# Shaping a nanobody against a brachyury-like protein

The starting design is a 112-residue nanobody that sits against a brachyury-like protein from the scorpion Centruroides, using its framework and its CDR loops to cover a helix and the neighbouring loops. All structures and binding outcomes here come from computation, and none is measured.

Target sequence: MNSENNSIENNLVDSELWKTFHFQNNKMILTKAGRRMFPVVRLRIKCLDPNSMYNVALVFVSIDKHKWRYMNGFWFTSGPAEPQPSQDDQMTYIHPESPNFGSHLMSKDISFSKVKLTDKCNKTNGIVLNSLHKYKTKIVIEEVRPGCANRAVATIDFSITTFYAVTAYQSAVTA

Starting nanobody: EVQLVESGGGLVQAGGSLRLSCVASGIIDSDSLMAWYRQPPGNERDWVATIEGDRLFYADSVKGRFTVSRDNAKNTLYLQMNSLEPEDTATYYCWDNDNDIWGQGTLVTVSS

Modelled complex:
């Protein structure tokens, strides 16, 4: 019998903000240069070893293997999802303060305010997503050990961070 | 470089109204996401309202009483606050998502 982590919502800051956007079929805008998210994923991390080193990453997950369309105020599936626009490591944003000690990571909110979303595979460090596809986010925390492979410590899945990825034009017509 | 300056705060009695303004000094995309936050004395900053194009979002505590709007010709974000209550007392900040920039804030005090 394994032990489970505490409630995932204890770790997501601004959960009421996220619920408000989730209830209204949350959208995130993709641009060629990359667009920051709103809401911002902010995390309050607990239960790390203060003296161990960790990476904290935001991972974008395609939810349902469909592409979507918006018609008459509603979202409908329009076919199978397009292939991933990039490799899995480009669906992962490592927080810039990683790696760091558990004591540092637990001392403040960890904010992913600088992550940018784009629909173009280019030389920028943006996360490349397919427009008109659904995604959610999760947090992956790994212990970094000298001379060893990283060890998975936690995966925190945020169902209320589900969103449709849209271009600026698509955002305007789906308003 | 974009800078945001809030104004319109002050002392108002409960039940009153106040309109806050946030003027941007640089060019802001008319479809960019902007938001109002507030920080009550001794507390953390809380989300109040967001505007993105024609989409408007409100925290439950202000829904029906506050209205966010923007005037793109004046590069200005507004917060119309009606039916003010003492718990609305806070420093109000505007925020621009694209630049991740905050204003310096404007104090609103609602007396009972």
């Amino acid at each position: 019998m394994n032990s489970e982590n505490n409630s995932i919502e204890n770790n997501l800051v601004d959960s009421e903000l996220w619920k408000t956007f989730h209830f209204q079929n949350n959208k995130m805008i993709l641009t060629k240069a990359g667009r920051r998210m709103f809401p911002v994923v902010r995390l309050r991390i607990k239960c790390l070893d203060p003296n161990s080193m960790y990476n904290v990453a935001l991972v974008f997950v395609s939810i349902d293997k469909h592409k979507w369309r918006y018609m008459n105020g509603f979202w409908f599936t329009s076919g199978p999802a397009e292939p991933q626009p990039s490799q899995d490591d480009q669906m992962t944003y490592i927080h810039p303060e990683s790696p760091n000690f558990g004591s540092h990571l637990m001392s403040k909110d960890i904010s992913f305010s600088k992550v940018k979303l784009t629909d173009k595979c280019n030389k920028t460090n943006g996360i490349v997503l397919n427009s008109l596809h659904k995604y959610k986010t999760k947090i992956v925390i790994e212990e970094v050990r000298p001379g060893c492979a990283n060890r998975a410590v936690a995966t925190i899945d945020f169902s209320i961070t589900t969103f449709y990825a849209v271009t600026a034009y698509q955002s305007a017509v789906t308003a | 470089e974009v800078q945001l300056v809030e104004s319109g705060g002050g002392l108002v009695q409960a039940g009153g109204s106040l309109r806050l303004s946030c003027v941007a000094s640089g060019i802001i995309d008319s479809d960019s996401l902007m938001a109002w936050y507030r920080q009550p004395p001794g507390n953390e900053r809380d989300w109040v309202a967001t505007i993105e194009g024609d989409r408007l979002f409100y925290a439950d505590s202000v829904k029906g009483r506050f209205t966010v709007s923007r005037d793109n010709a004046k590069n200005t974000l507004y917060l119309q606050m009606n039916s003010l209550e003492p718990e609305d007392t806070a420093t109000y900040y505007c925020w621009d998502n694209d630049n991740d920039i905050w204003g310096q804030g404007t104090l609103v005090t609602v007396s009972s």

Numbering is sequential along each chain and follows no antibody scheme. The binder's Trp47 and Phe57 lie against the target helix around Phe21, while its Leu33, Thr50 and Trp95 gather around the target's Phe38. The binder's Asp100 and Glu44 form salt bridges. Each variant is compared with the parent, the best design up to that point.

## CDR3 and CDR1

The binder's Asn97, in CDR3, only grazes the target's Arg36, Met37 and Phe38. Does tryptophan in place of Asn97 give the target a stronger partner?

No, the prediction is a weaker one. The variant finds no reliable way to sit on the target, so its contacts cannot be read. The bulky ring may simply not fit against this loop.

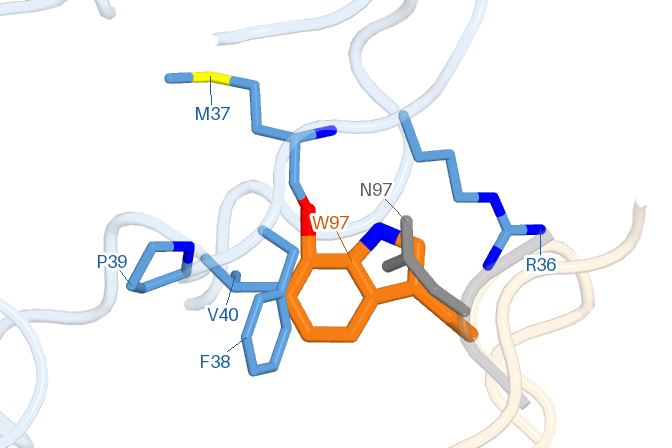
Tryptophan in place of Asn97 near the target's Arg36 to Val40, with the old side chain gray, the new one orange and target residues blue. In every panel, a dashed line is a polar contact in that particular model; the discussion ignores those that don't recur across predictions.

Asp31, in the binder's CDR1, has no lasting contact with the target. Does isoleucine in place of Asp31 compromise recognition?

No, predicted recognition improves greatly, and this variant becomes the parent. Ile31 rests against the target's Ala168, and the binder's Asn97 and Asp100 gain contacts with the target's Arg36. A branched hydrocarbon probably suits the small nonpolar surface of Ala168 better than a charge that prefers water.

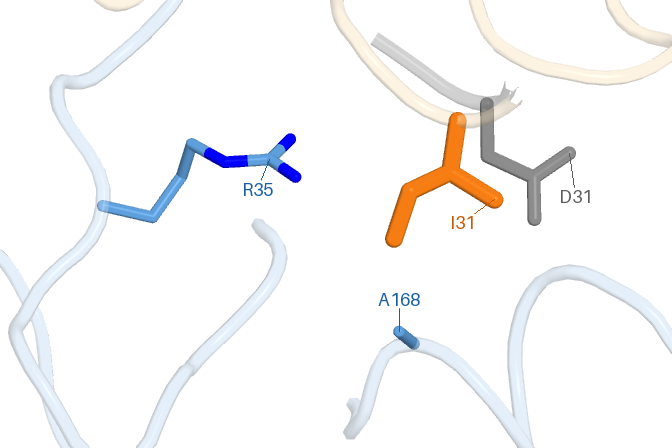
Isoleucine in place of Asp31, with the target's Arg35 and Ala168.

Also in CDR1, Leu33 leans on the target's Phe38. Would tyrosine in place of Leu33 make the binder better?

Probably not; it looks worse in the model. The tyrosine reaches the target's Phe21 as well as Phe38 and hydrogen bonds to the backbone of its Lys27. Other polar contacts appear, but the binder's Trp47 loses touch with Phe21. The larger ring may disturb a good fit, despite the new contacts.

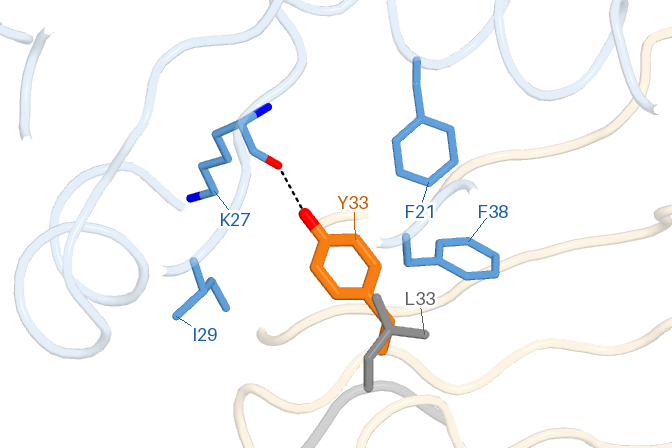
Tyrosine in place of Leu33, with the target's Phe21, Lys27, Ile29 and Phe38.

The parent's Asn97 now hydrogen bonds with the target's Arg36, including its backbone, and touches its Phe38. Which binds more strongly, the parent or a variant with aspartate in place of Asn97?

The parent, by a wide predicted margin. The variant has no dependable docking position. Aspartate is nearly the same shape as asparagine, but it adds a charge and lacks the amide that can donate a hydrogen bond to a backbone carbonyl, a plausible cause of the loss.

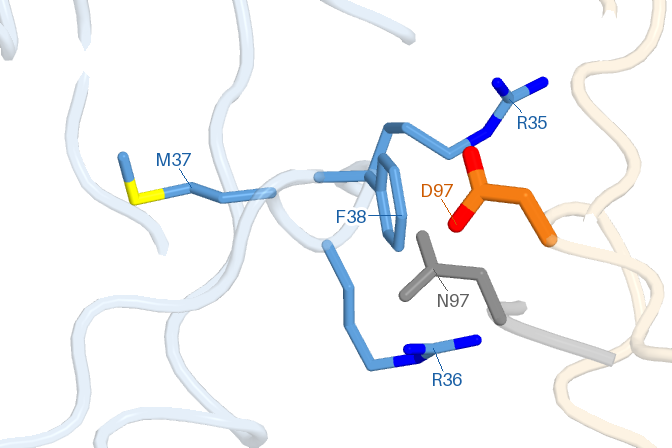
Aspartate in place of Asn97, with the target's Arg35 to Phe38.

The binder's Ile31 rests on the target's Ala168. Does alanine in place of Ile31 make a stronger partner?

No, a weaker one is predicted. Ala31 keeps no regular contact, and the binder's Asp98 no longer lies against the target's Arg35, although its Glu44 gains a salt bridge. A methyl group seems too short, which suggests that isoleucine contributes more than the removal of a charge.

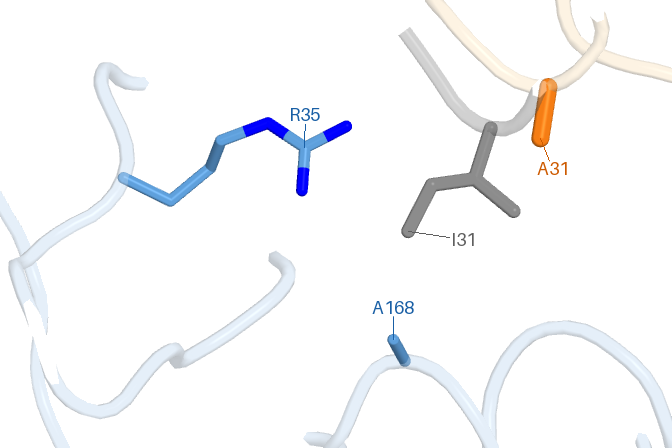
Alanine in place of Ile31, with the target's Arg35 and Ala168.

Asp100, in the binder's CDR3, lies against the target's Arg36 and forms salt bridges with it and with Lys114. Does histidine in place of Asp100 compromise recognition?

No, computed recognition improves markedly, and the new parent carries both Ile31 and His100. The histidine rests against the target's Arg36 and Ser113, hydrogen bonding to the former and to the backbone of the latter. The binder's Asn97 trades a backbone hydrogen bond to Arg36 for a bond to the backbone of the target's Met37. A ring that both covers surface and hydrogen bonds may be worth more here than salt bridges, which compete with water.

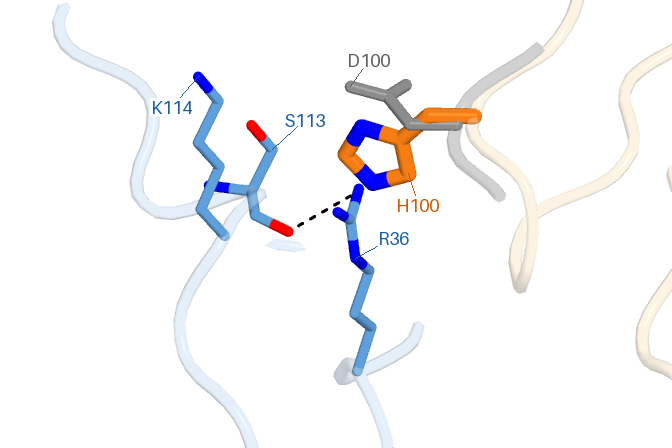
Histidine in place of Asp100, with the target's Arg36, Ser113 and Lys114.

## Around the target's Phe21, Phe38 and Lys27

The binder's Leu33 still touches the target's Phe38. Would tyrosine in place of Leu33 make this parent better?

Probably not; the prediction is much worse. The ring again meets the target's Phe21 and Phe38, this time without the hydrogen bond, and the binder's Glu52 loses its salt bridge to the target's Arg35. As before, the extra bulk seems to shift neighbouring contacts.

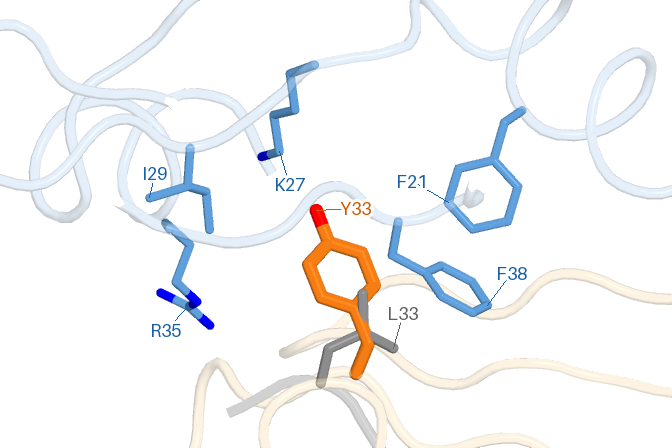
Tyrosine in place of Leu33, with the target's Phe21, Lys27, Ile29, Arg35 and Phe38.

In the parent, that salt bridge ties CDR2 to the target's Arg35. How does phenylalanine in place of Glu52 rank against the parent?

The parent is predicted to bind far more strongly, and the variant cannot be placed with confidence. Losing the charge pair and pushing a large nonpolar ring toward basic residues could both contribute.

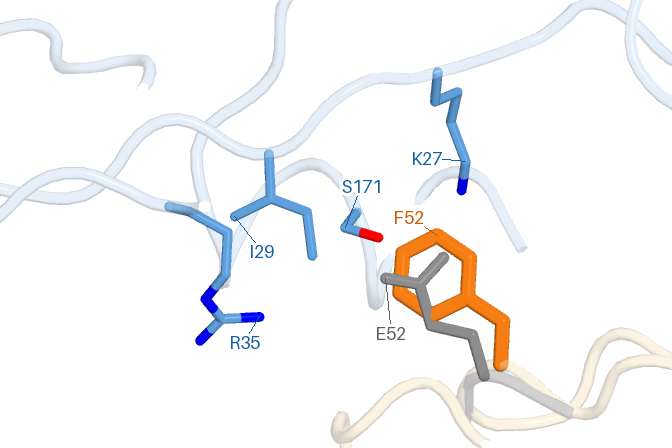
Phenylalanine in place of Glu52, with the target's Lys27, Ile29, Arg35 and Ser171.

Does phenylalanine in place of Leu33, the binder residue lying against the target's Phe38, give a stronger partner?

No, a much weaker one in the model. Phe33 keeps that contact, but the binder's Thr50 loses its own with Phe38, and its Glu52 switches from the target's Arg35 to Lys27. Since both aromatic replacements fare poorly, the ring is a likelier problem than tyrosine's hydroxyl.

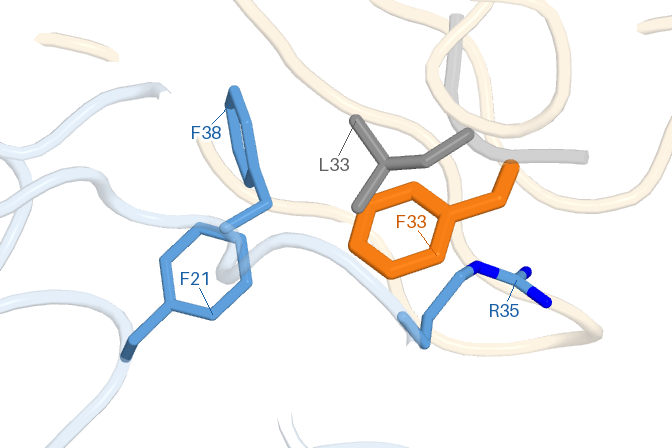
Phenylalanine in place of Leu33, with the target's Phe21, Arg35 and Phe38.

Arg55, in the binder's CDR2, touches the target's Ala175 and Lys27, placing positive charges close together. Does leucine in place of Arg55 compromise recognition?

Yes, recognition is predicted to suffer. Leucine keeps only the contact with Ala175. The repulsion disappears, but so does the contact with Lys27, so arginine's reach may outweigh its awkward charge.

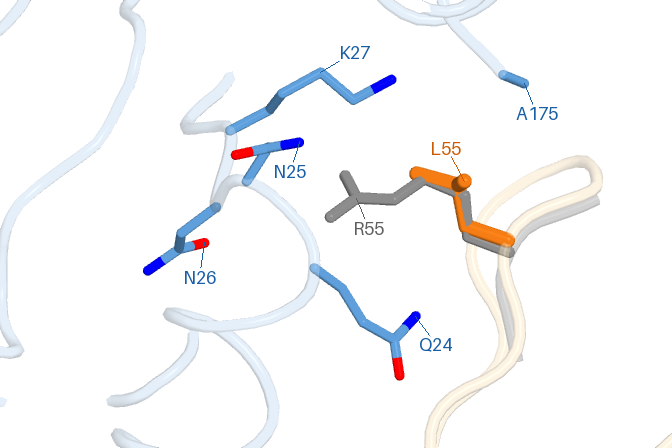
Leucine in place of Arg55, with the target's Gln24 to Lys27 and Ala175.

Thr50, also in CDR2, nestles against the target's Phe21 and Phe38. Would leucine in place of Thr50 make the binder better?

Probably not; the computed result is far worse, with no trustworthy arrangement of the complex. Leucine might seem a natural partner for aromatic rings, but the space probably admits only a small side chain.

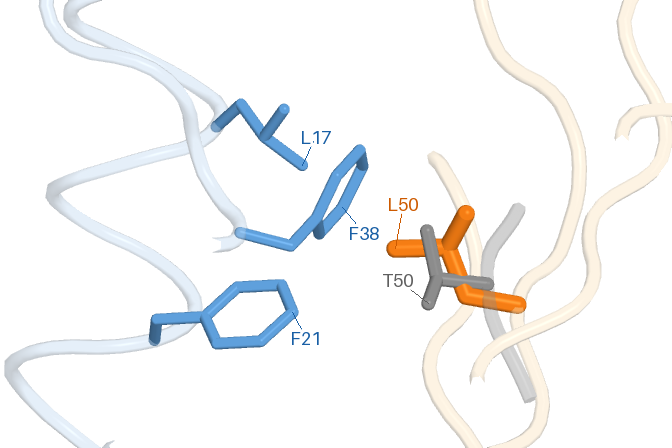
Leucine in place of Thr50, with the target's Leu17, Phe21 and Phe38.

The binder's Asn97 hydrogen bonds to the backbone of the target's Met37 and touches its Phe38. Which binds more strongly, the parent or a variant with glutamate in place of Asn97?

The parent is expected to, by a long way, and the variant's position on the target is unresolved. Together with tryptophan and aspartate, this points to a site that prefers a small, neutral hydrogen-bond donor.

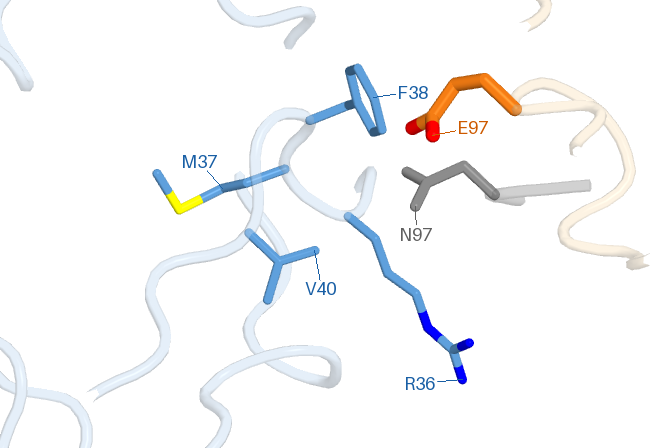
Glutamate in place of Asn97, with the target's Arg36, Met37, Phe38 and Val40.

Phe57, in the binder's CDR2, covers Thr20, Phe21 and Gln24 on the target helix. Does histidine in place of Phe57 make a stronger partner?

No, the modelled partner is far weaker. Histidine retains Phe21 and Gln24 but misses Thr20, and the binder's Glu44 loses its salt bridge to the target's Arg44. A smaller, more polar ring probably covers this helix face less well.

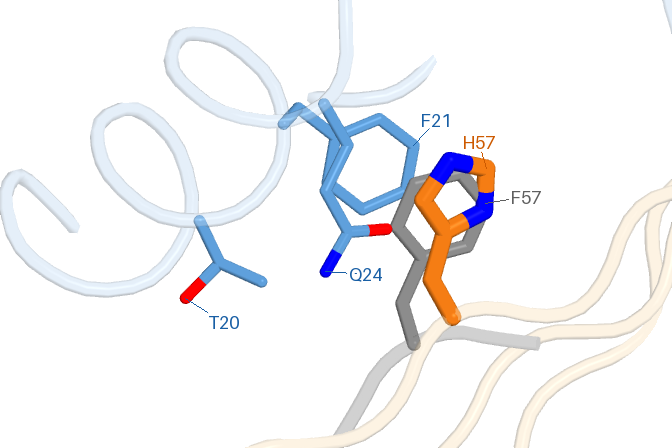
Histidine in place of Phe57, with the target's Thr20, Phe21 and Gln24.

## In and beside the loops facing the target's Arg35 and Arg36

The binder's Asp98, in CDR3, forms a salt bridge with the target's Arg35. Does leucine in place of Asp98 compromise recognition?

No, predicted recognition is about the same, and the parent stays. Leucine lies against Arg35, and CDR1 gains nonpolar contacts, while the binder's Glu52, Asn97 and His100 each give up an interaction. The gains and losses may roughly cancel.

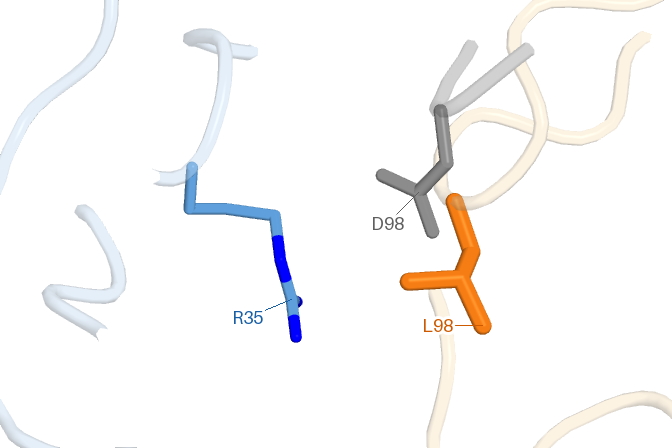
Leucine in place of Asp98, with the target's Arg35.

In this parent, the backbone of Ile31 hydrogen bonds to the target's Arg35. Would asparagine in place of Ile31 make the binder better?

Probably not; it is predicted to be worse. Asn31 makes no consistent contact. Any of these residues could offer that backbone bond, so isoleucine's nonpolar bulk may help hold the loop where the bond can form.

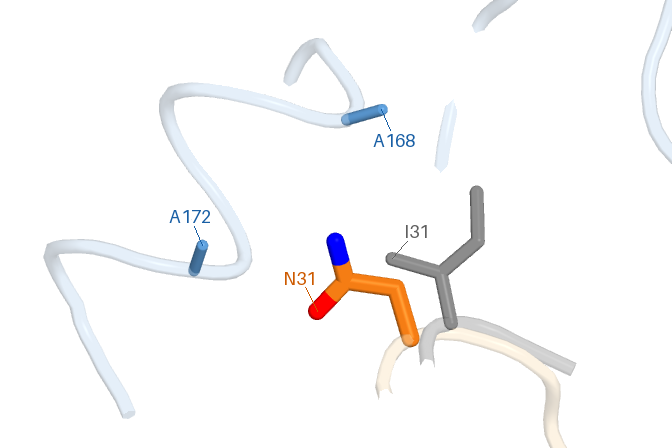
Asparagine in place of Ile31, with the target's Ala168 and Ala172.

Met34, in the binder's CDR1, has no regular contact with the target. How does leucine in place of Met34 rank against the parent?

The variant appears stronger in the prediction and becomes the parent, keeping Ile31 and His100. Leu34 also stays clear of the target, while the binder's Ile31 regains the target's Ala168 and its Glu44 loses a salt bridge. The contacts do not settle the cause, though a change in how CDR1 is supported is possible.

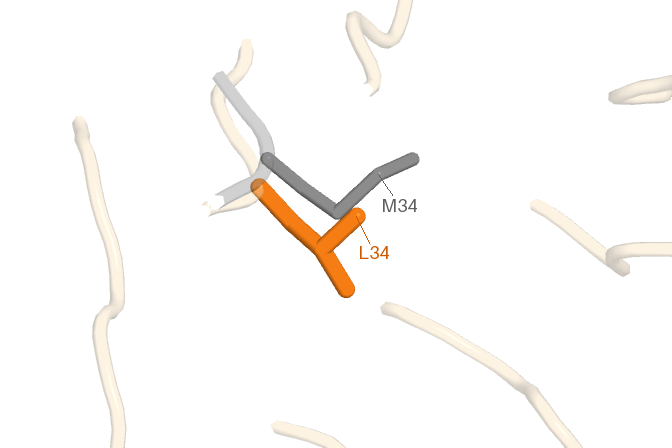
Leucine in place of Met34, with no target residue near enough to draw.

The binder's His100 rests on the target's Arg36 and Ser113. Does alanine in place of His100 give a stronger partner?

No, a far weaker one is predicted, and no convincing complex emerges. Alanine probably cannot reach across the surface that the ring covers.

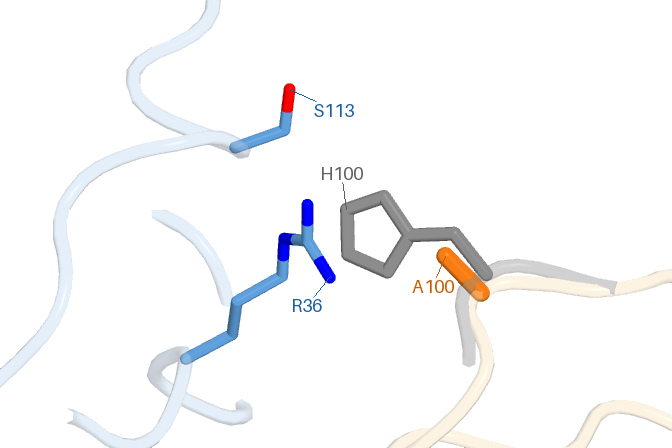
Alanine in place of His100, overlaid on the parent's pose, with the target's Arg36 and Ser113.

Does aspartate in place of His100, restoring the starting residue at the contact with the target's Arg36 and Ser113, compromise recognition?

Yes, severely, according to the model. Aspartate touches Arg36 and forms a salt bridge with it but misses Ser113, and the binder's Asn97 loses its bond to the target's Met37 backbone. Small gains elsewhere do not compensate, again suggesting that the ring matters more than a matching charge.

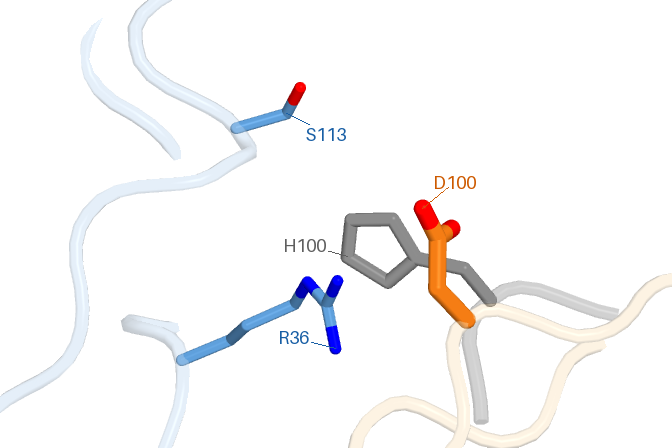
Aspartate in place of His100, with the target's Arg36 and Ser113.

## The whole interface

The best design carries isoleucine in place of Asp31, leucine in place of Met34 and histidine in place of Asp100. It is predicted to bind far better than the starting nanobody, and its interface is modelled with confidence.

Final nanobody: EVQLVESGGGLVQAGGSLRLSCVASGIIDSISLLAWYRQPPGNERDWVATIEGDRLFYADSVKGRFTVSRDNAKNTLYLQMNSLEPEDTATYYCWDNDNHIWGQGTLVTVSS

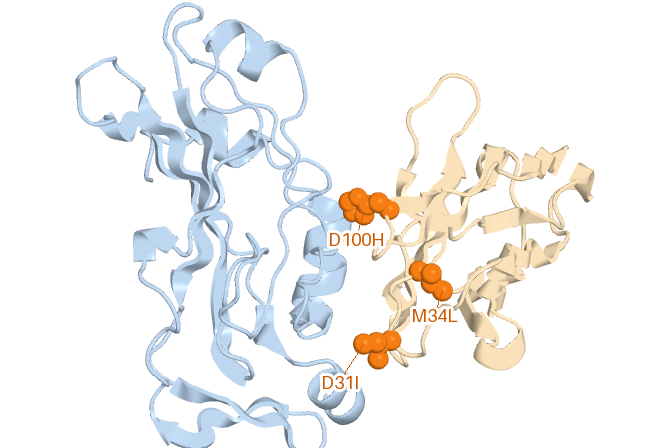
The final complex, with the target pale blue, the binder pale orange and the side chains that differ from the start as orange spheres.

What does this target want from a binder?

The predictions favor a close-fitting cover over the target's Phe21 and Phe38 and the adjoining helix face. The binder supplies it with large nonpolar rings at Trp47 and Phe57, a contact from Tyr37, and the compact Leu33 and Thr50. An aromatic ring at 33, leucine at 50 and histidine at 57 are all disfavored.

Along the target's Arg35 to Phe38, the models favor the binder's acidic Glu52, the small neutral amide of Asn97, and the ring of His100 spanning the target's Arg36 and Ser113. Binder position 98 accepts aspartate or leucine. Nearer the edges, they favor a branched nonpolar residue at binder position 31 facing the target's Ala168, the long Arg55, and leucine at 34 away from the interface. The target's arginines do not make every acid welcome: the predictions argue against aspartate at binder positions 31, 97 and 100, and glutamate at 97.